# Design review: a minibinder for an Elusimicrobiota response regulatory domain

The target is a response regulatory domain-containing protein from unclassified Elusimicrobiota, and the sequence used may be a single domain of it.

Target sequence: MALIMIAEDDEHLTRILKDFLRSRGHQVFSVADGVNASIRAQEWKPQLIIMDIMMPGAYGTSAFRSMEAAGVTRTTPVIFLTALPREKAAQIVPATATTRLLLKPLSLQDLAAVMAELLPESDPASGAGER

Starting binder, 66 residues: EEKTEEERDEEYLDYLRKKKARIAFVLGEAEERGGMSPDDIEAIKSYLRRIEEALEELERRKEARQ

This is the structural model for those sequences.
Amino acid sequence: MALIMIAEDDEHLTRILKDFLRSRGHQVFSVADGVNASIRAQEWKPQLIIMDIMMPGAYGTSAFRSMEAAGVTRTTPVIFLTALPREKAAQIVPATATTRLLLKPLSLQDLAAVMAELLPESDPASGAGER
Amino acid sequence: EEKTEEERDEEYLDYLRKKKARIAFVLGEAEERGGMSPDDIEAIKSYLRRIEEALEELERRKEARQ
């Protein structure tokens, strides 16, 4: 179980994502506004952020850059969603070990796979052999 | 109480159908009025194409389950 923030202004997509993530046992909250995204992320410290790449943040910068400046993204993985072509989106978002980019329309199966890379569920580790 | 995976898939399919209609409307307005850059128009067309492809695939998978 993880605390997940969704930063997306499409209310229908947000509802679909909340239903999906809650069915997998996660706690989920959402913001529709990039300024509030940075504030709520600092306040609630989600373990994963799923956000639309195009959400505006403070001072004419993106919401992601605002969260970077606030230190939120140093330890919090981010999955970016975008309607932009991949090539344009890649120019905007960093390619790091803790960021991922998914194009809209999403595959919920792909979202689950990417989440597993960033939020490993507690697996029963084999008690025998090397880990 | 909880939605099944099939019920969630059906809701997502419905969402995509509605999104397709909205994006197609936005594209039609942009092409008719002008004033939007060619790059922005192409980005909208690219997104609409991806929505159409996703719908075709999801509808094909739904029919295969029946």

On the target, the site includes Asp10 and a helix bearing His12, Leu13, Ile16 and Asp19, together with the stretches from Ala83 to Lys88 and Leu103 to Leu106. The binder's first helix mainly faces Asp10 and the target helix, while its second lies across the loops containing target Pro85 and Pro105. All structures and binding outcomes here are computed, reflecting a model's assessment of the interface rather than measurement.

## 1. R50A

The binder receives R50A in its second helix, and the predicted outcome is a large decline in binding. Binder Arg50 hydrogen-bonds to the backbone of target Ala83, Leu84 and Lys104 and rests against Leu103. Alanine has neither the reach nor the side-chain donors to do this, which probably explains why no reliable complex emerges.

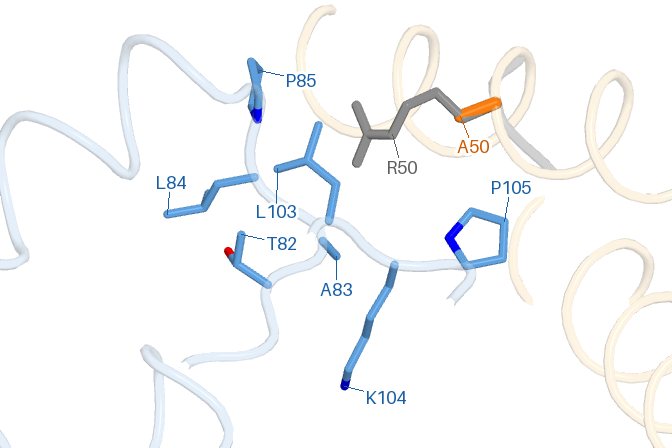
R50A is overlaid on the earlier pose near target Ala83, Leu84 and Lys104, with the old side chain gray, the new one orange and target residues blue. Each close-up shows one of several predicted models, with close polar atoms joined by dashes; the description keeps to bonds found in a majority of the models.

## 2. Y15H

For binding to this target, Y15H in the first helix is predicted to be unfavorable. Binder Tyr15 lies against target His12, Leu13 and Ile16 and hydrogen-bonds to Asp10. Histidine keeps the helix contacts but loses Asp10, plausibly because it is too short to reach the carboxylate.

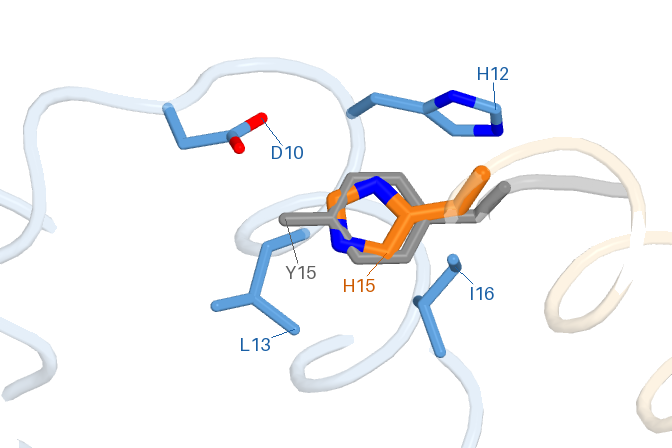
Y15H is shown with target Asp10, His12, Leu13 and Ile16.

## 3. Y12M/Y15H/D39E

Carrying Y12M/Y15H/D39E, the binder is greatly impaired in modelled binding relative to the working design. Binder Tyr12, in the first helix, contacts target Ile16 and hydrogen-bonds to the Leu106 backbone, while binder Asp39, in the second, only grazes target Lys88. The variant cannot be placed with confidence. Replacing both tyrosines may remove too much support, but no substitution can be singled out.

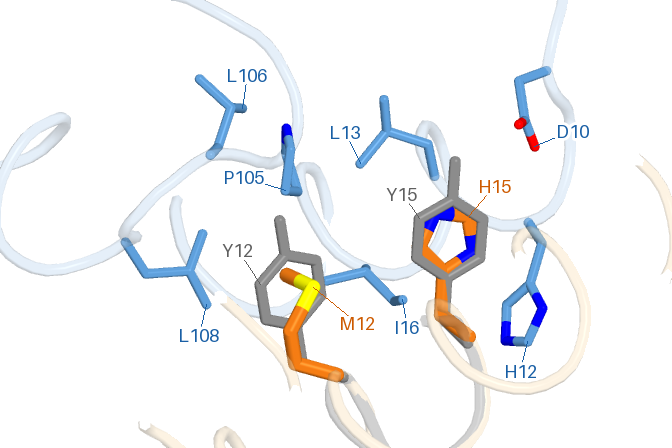
Y15H and Y12M are overlaid on the earlier pose beside target Asp10, Ile16 and Leu106.

## 4. E11M/Y12M/Y15H

Compared with the working design, E11M/Y12M/Y15H shows a large loss of predicted affinity. Binder Glu11, in the first helix, sits near the like-charged target Asp19, yet the variant lacking that charge has no dependable binding mode. The Y12M/Y15H pair, shared with variant 3, is a likely cause.

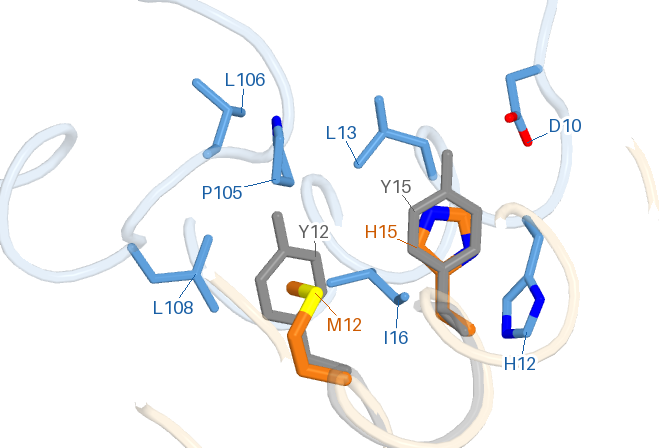
Y15H and Y12M are superimposed on the earlier pose near target His12, Ile16 and Leu108.

## 5. L16D

One would expect L16D to bind far more weakly than the working design. Leu16, on the binder's first helix, presses against target Pro105, and with aspartate the model finds no convincing arrangement. Burying a carboxylate against a nonpolar ring probably costs hydration and offers nothing in return.

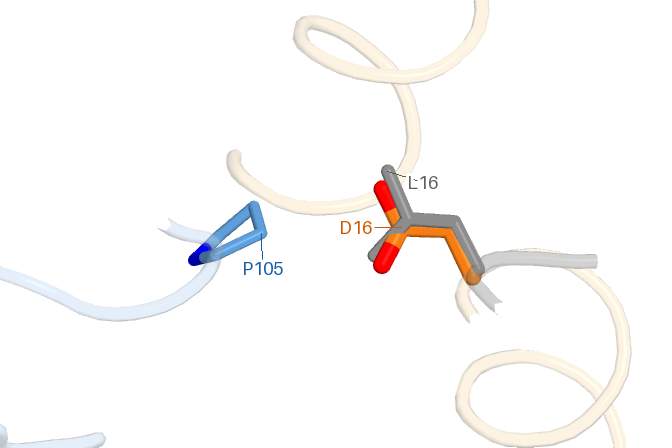
L16D is laid onto the earlier pose next to target Pro105.

## 6. L16F/K19Q/R50K

According to the prediction, L16F/K19Q/R50K binds much worse than the working design. It enlarges the residue facing target Pro105, removes the charge that pairs first-helix Lys19 with target Asp10, and trades the branched donor group of binder Arg50 for an amine. Any of these could hurt, and the complex is too uncertain to separate them.

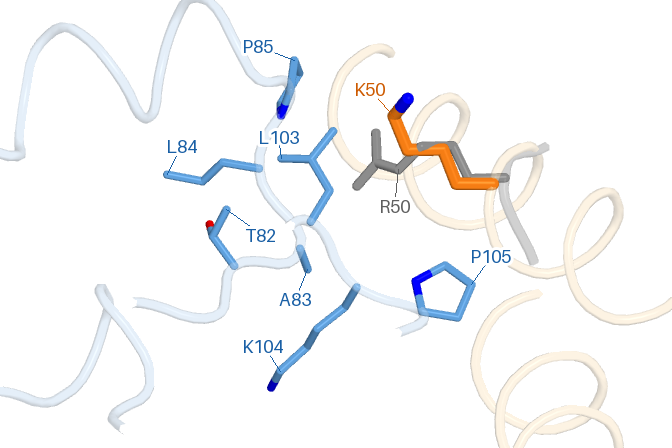
R50K is overlaid on the earlier pose among target Ala83, Leu84, Leu103 and Lys104.

## 7. D39R

The substitution D39R brings essentially no change in predicted binding. Arginine puts a positive charge near target Lys88, which the aspartate scarcely reaches, and elsewhere binder Glu11 gains a salt bridge to target Arg15. These effects may cancel or may both be small. The substitution is not kept.

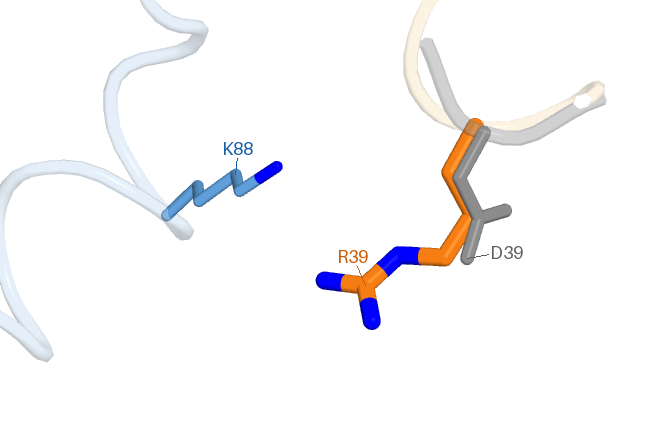
D39R is shown beside target Lys88.

## 8. S46N

Against this target, S46N has no appreciable computed effect. Ser46, in the binder's second helix, just brushes target Pro85, and the larger asparagine settles against it. The added contact apparently contributes little, and serine stays.

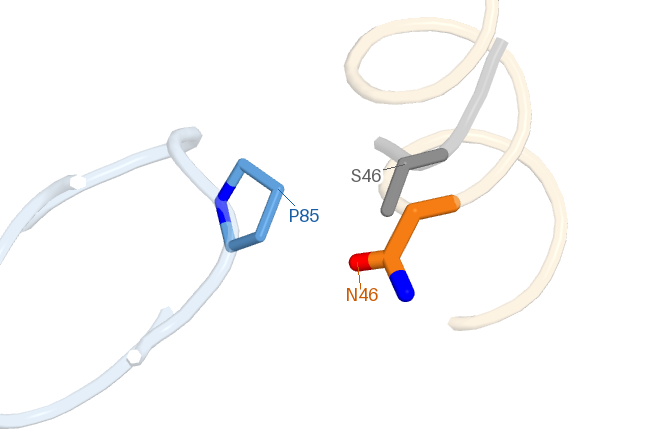
S46N is shown beside target Pro85.

## 9. E11M/K19E/A43N

With E11M/K19E/A43N, predicted binding is impaired relative to the working design. Binder Met11 meets target Ile16, and Asn43 in the second helix adds target Lys88 to alanine's contact with Pro85. However, binder Glu19 faces target Asp10 with a like charge in place of a salt bridge. Binder Tyr15 also loses Asp10, and binder Lys3 loses its salt bridge to target Asp19. The charge reversal is a plausible cause, though it is not isolated.

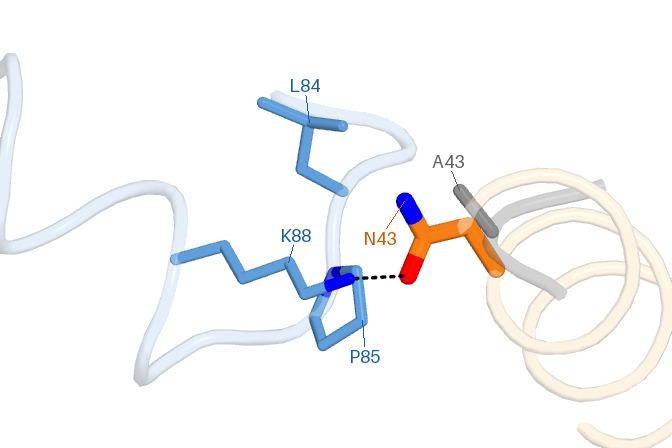
A43N is shown with target Leu84, Pro85 and Lys88.

## 10. Y15L

Relative to the working design, Y15L shows a steep loss of computed affinity. Leucine offers neither a hydroxyl for target Asp10 nor a flat ring for the neighboring helix, and its complex is poorly defined. Hydrophobicity alone seems insufficient here, since histidine, polar but aromatic, costs less.

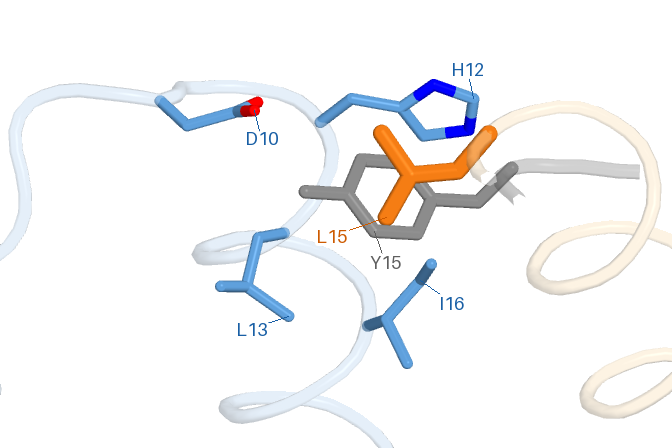
Y15L is shown among target Asp10, His12, Leu13 and Ile16.

## 11. Y15F/Y47T/A54I

Y15F/Y47T/A54I is expected to bind much more weakly than the working design. Phenylalanine lacks the hydroxyl that engages target Asp10. In the second helix, threonine removes a ring covering target Ala83, Lys104 and Pro105, and isoleucine adds bulk where alanine already meets Pro105. With no trustworthy pose, the share of each is unknown.

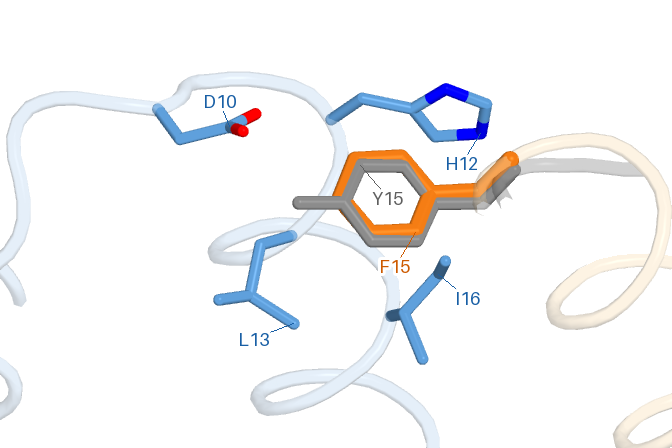
Y15F is overlaid on the earlier pose near target Asp10, His12, Leu13 and Ile16.

## 12. E11G/S46T/R50N

The prediction has E11G/S46T/R50N binding far worse than the working design. No secure placement is found. Asparagine is probably too short to span the target backbone as binder Arg50 does, consistent with R50A, although glycine and threonine might also unsettle their helices.

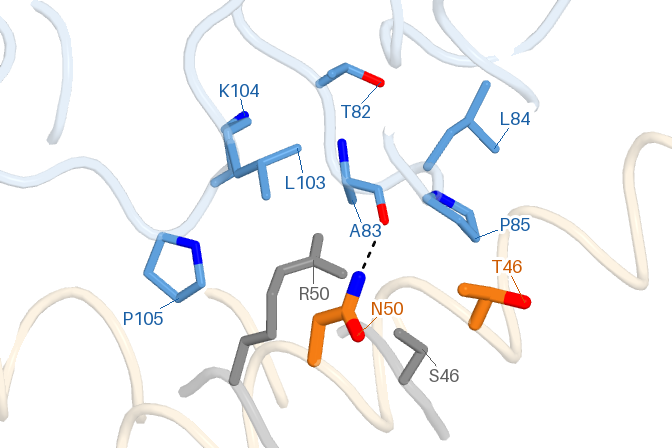
R50N and S46T are shown with target Ala83, Leu84, Pro85 and Lys104.

## 13. R8M/E11F/K19R

The first helix receives R8M/E11F/K19R, and predicted binding declines sharply. Binder Arg8 only skims target Asp19, Phe20 and Ser23, so there is little contact to lose there. Phenylalanine may crowd the target helix, or arginine may fit target Asp10 less well than lysine, but the variant's geometry is too uncertain to tell.

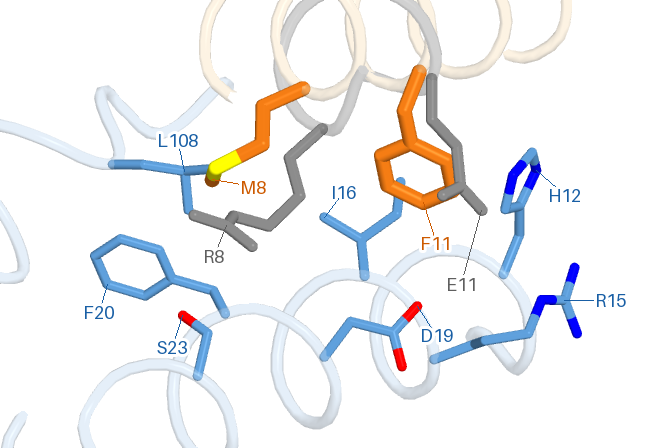
R8M and E11F are laid onto the earlier pose near target Ile16, Asp19 and Phe20.

## 14. R8L/Y12M/R22K

For this target, R8L/Y12M/R22K is predicted to be favorable, and it becomes the working design. Binder Leu8 sits against target Asp19 and Phe20, which arginine hardly engages. Binder Met12 keeps target Ile16 and exchanges Leu106, including the backbone hydrogen bond, for Leu108. Binder Lys3 also gains packing against target Asp19, while binder position 22 has no persistent contact before or after.

A better nonpolar fit around target Phe20 and Leu108 is a reasonable inference, but the credit belongs to the set. Y12M also occurs in variants 3 and 4, so a substitution from a weaker combination can still belong in a stronger one.

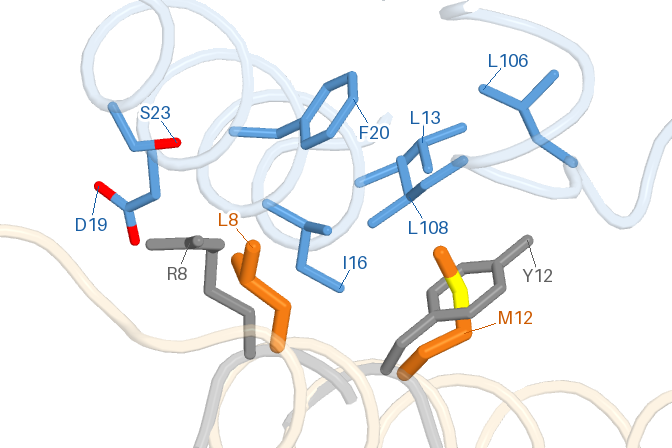
Y12M and R8L are shown with target Ile16, Asp19, Phe20, Leu106 and Leu108.

## 15. E11M/Y15H/D39E

Carrying E11M/Y15H/D39E, the binder is about unchanged in modelled binding from the new working design. Binder His15 gives up target Asp10 and Leu13. Meanwhile, binder Met11 contacts target Arg15 and Ile16 without a like charge near Asp19, and the longer binder Glu39 forms a salt bridge with target Lys88. These gains may offset the histidine's cost. None is carried forward.

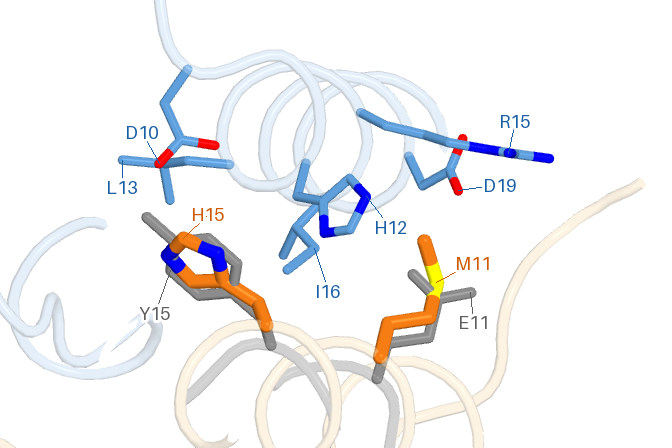
Y15H and E11M are shown with target Asp10, His12, Arg15 and Ile16.

## 16. A43N

Compared with the working design, A43N shows no real change in predicted affinity. Asparagine keeps alanine's contact with target Pro85 and extends to Lys88. As with S46N, extra contact on this side appears to earn little, and alanine remains.

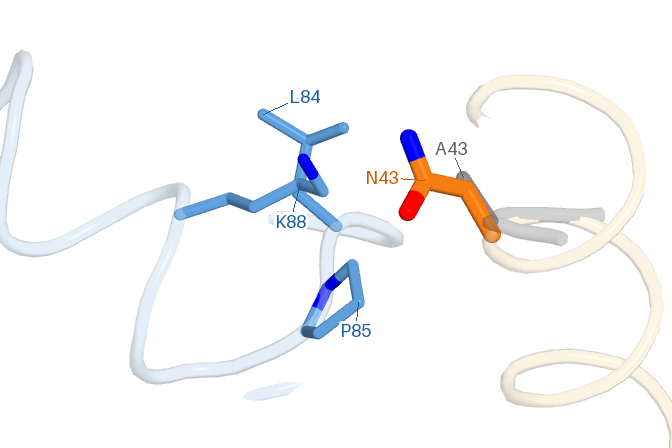
A43N is shown next to target Leu84, Pro85 and Lys88.

## 17. Y15W

One would expect Y15W to bind more weakly than the working design. Tryptophan preserves tyrosine's contacts, including a hydrogen bond to target Asp10, and adds Pro105, while binder Asp14 gains target His12. The contacts do not explain the loss, though the larger ring may fit with some strain. Tyrosine stays.

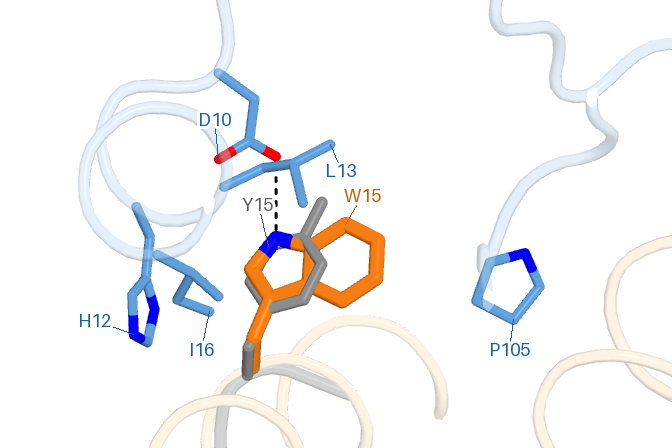
Y15W is shown among target Asp10, His12, Leu13, Ile16 and Pro105.

## 18. E2P

According to the prediction, E2P binds better than the working design, and it is carried forward. Position 2, in the binder's N-terminal loop, touches target Ser23 as either residue, so the contacts leave the gain unexplained. Proline may stiffen the loop, or losing a negative charge may help near target Asp19.

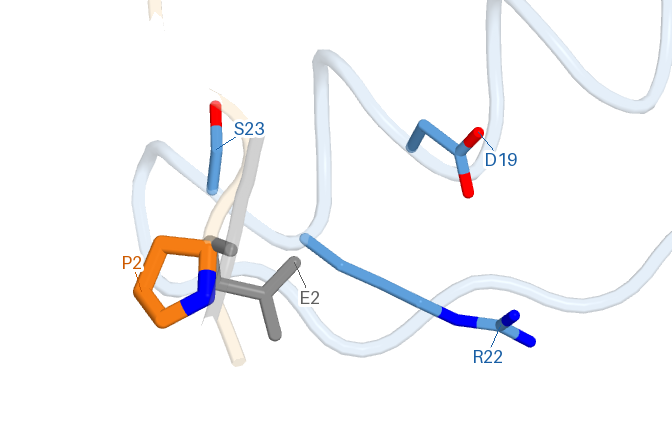
E2P is shown with target Asp19, Arg22 and Ser23.

## 19. E10A/Y15H/A43N

The binder receives E10A/Y15H/A43N, and predicted binding is about the same. Binder position 10 makes no lasting contact as either residue, and His15 again loses target Asp10. Possibly in compensation, binder Asn43 hydrogen-bonds to target Lys88, and target His12 gains a hydrogen bond from binder Glu11 and packing from binder Asp14. The working design is retained.

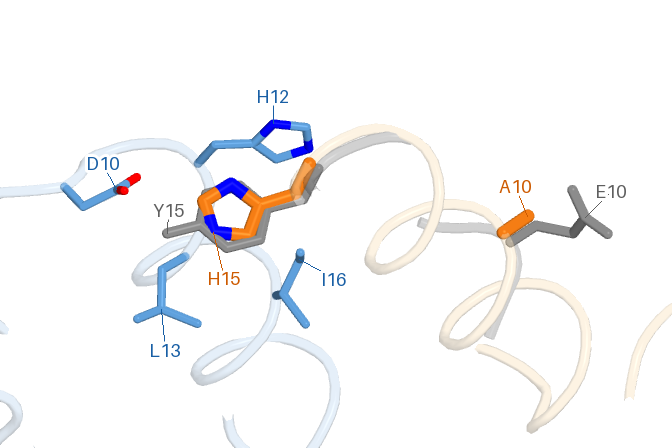
Y15H and E10A are shown with target Asp10, His12, Leu13 and Ile16.

## The final design and the target's preferences

The best design is variant 18, which carries E2P/R8L/Y12M/R22K. It is predicted to bind far better than the starting binder, with a confidently modelled interface.

Final sequence: EPKTEEELDEEMLDYLRKKKAKIAFVLGEAEERGGMSPDDIEAIKSYLRRIEEALEELERRKEARQ

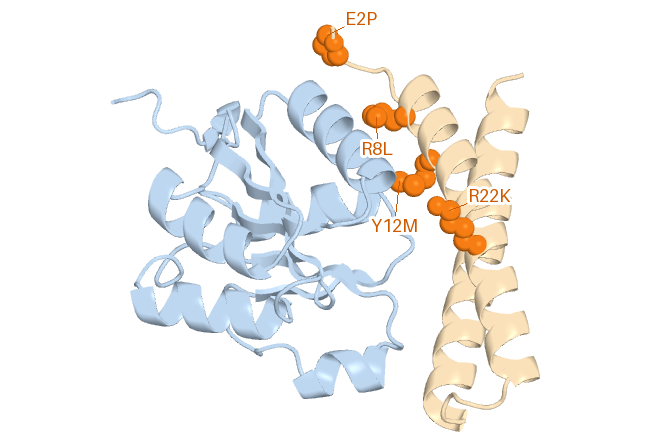
The final complex is shown with the target pale blue, the binder pale orange and the side chains that differ from the start as orange spheres.

The predictions favor keeping binder Arg50, Tyr15 and Leu16, each supported by single substitutions. Position 50 suits a long hydrogen-bond donor, which in the final complex reaches the backbone of target Ala83 and Lys104. Position 15 suits tyrosine, with its ring on the target helix and its hydroxyl at Asp10. Position 16 suits a nonpolar side chain against target Pro105, which binder Tyr47, Ile51 and Ala54 also surround. Binder Lys19 supplies a positive partner for target Asp10, though it is only varied in combinations.

The predicted gains come with proline at binder position 2 and with the set that places leucine at 8 and methionine at 12, facing target Phe20, Ile16 and Leu108. Single substitutions at binder positions 39, 43 and 46, near target Pro85 and Lys88, make little difference.

The predictions disfavor shortening binder Arg50, placing an acid against target Pro105 and, less certainly, placing one beside target Asp10. They also disfavor leucine or tryptophan at binder position 15, where histidine breaks even only alongside other substitutions that add contacts.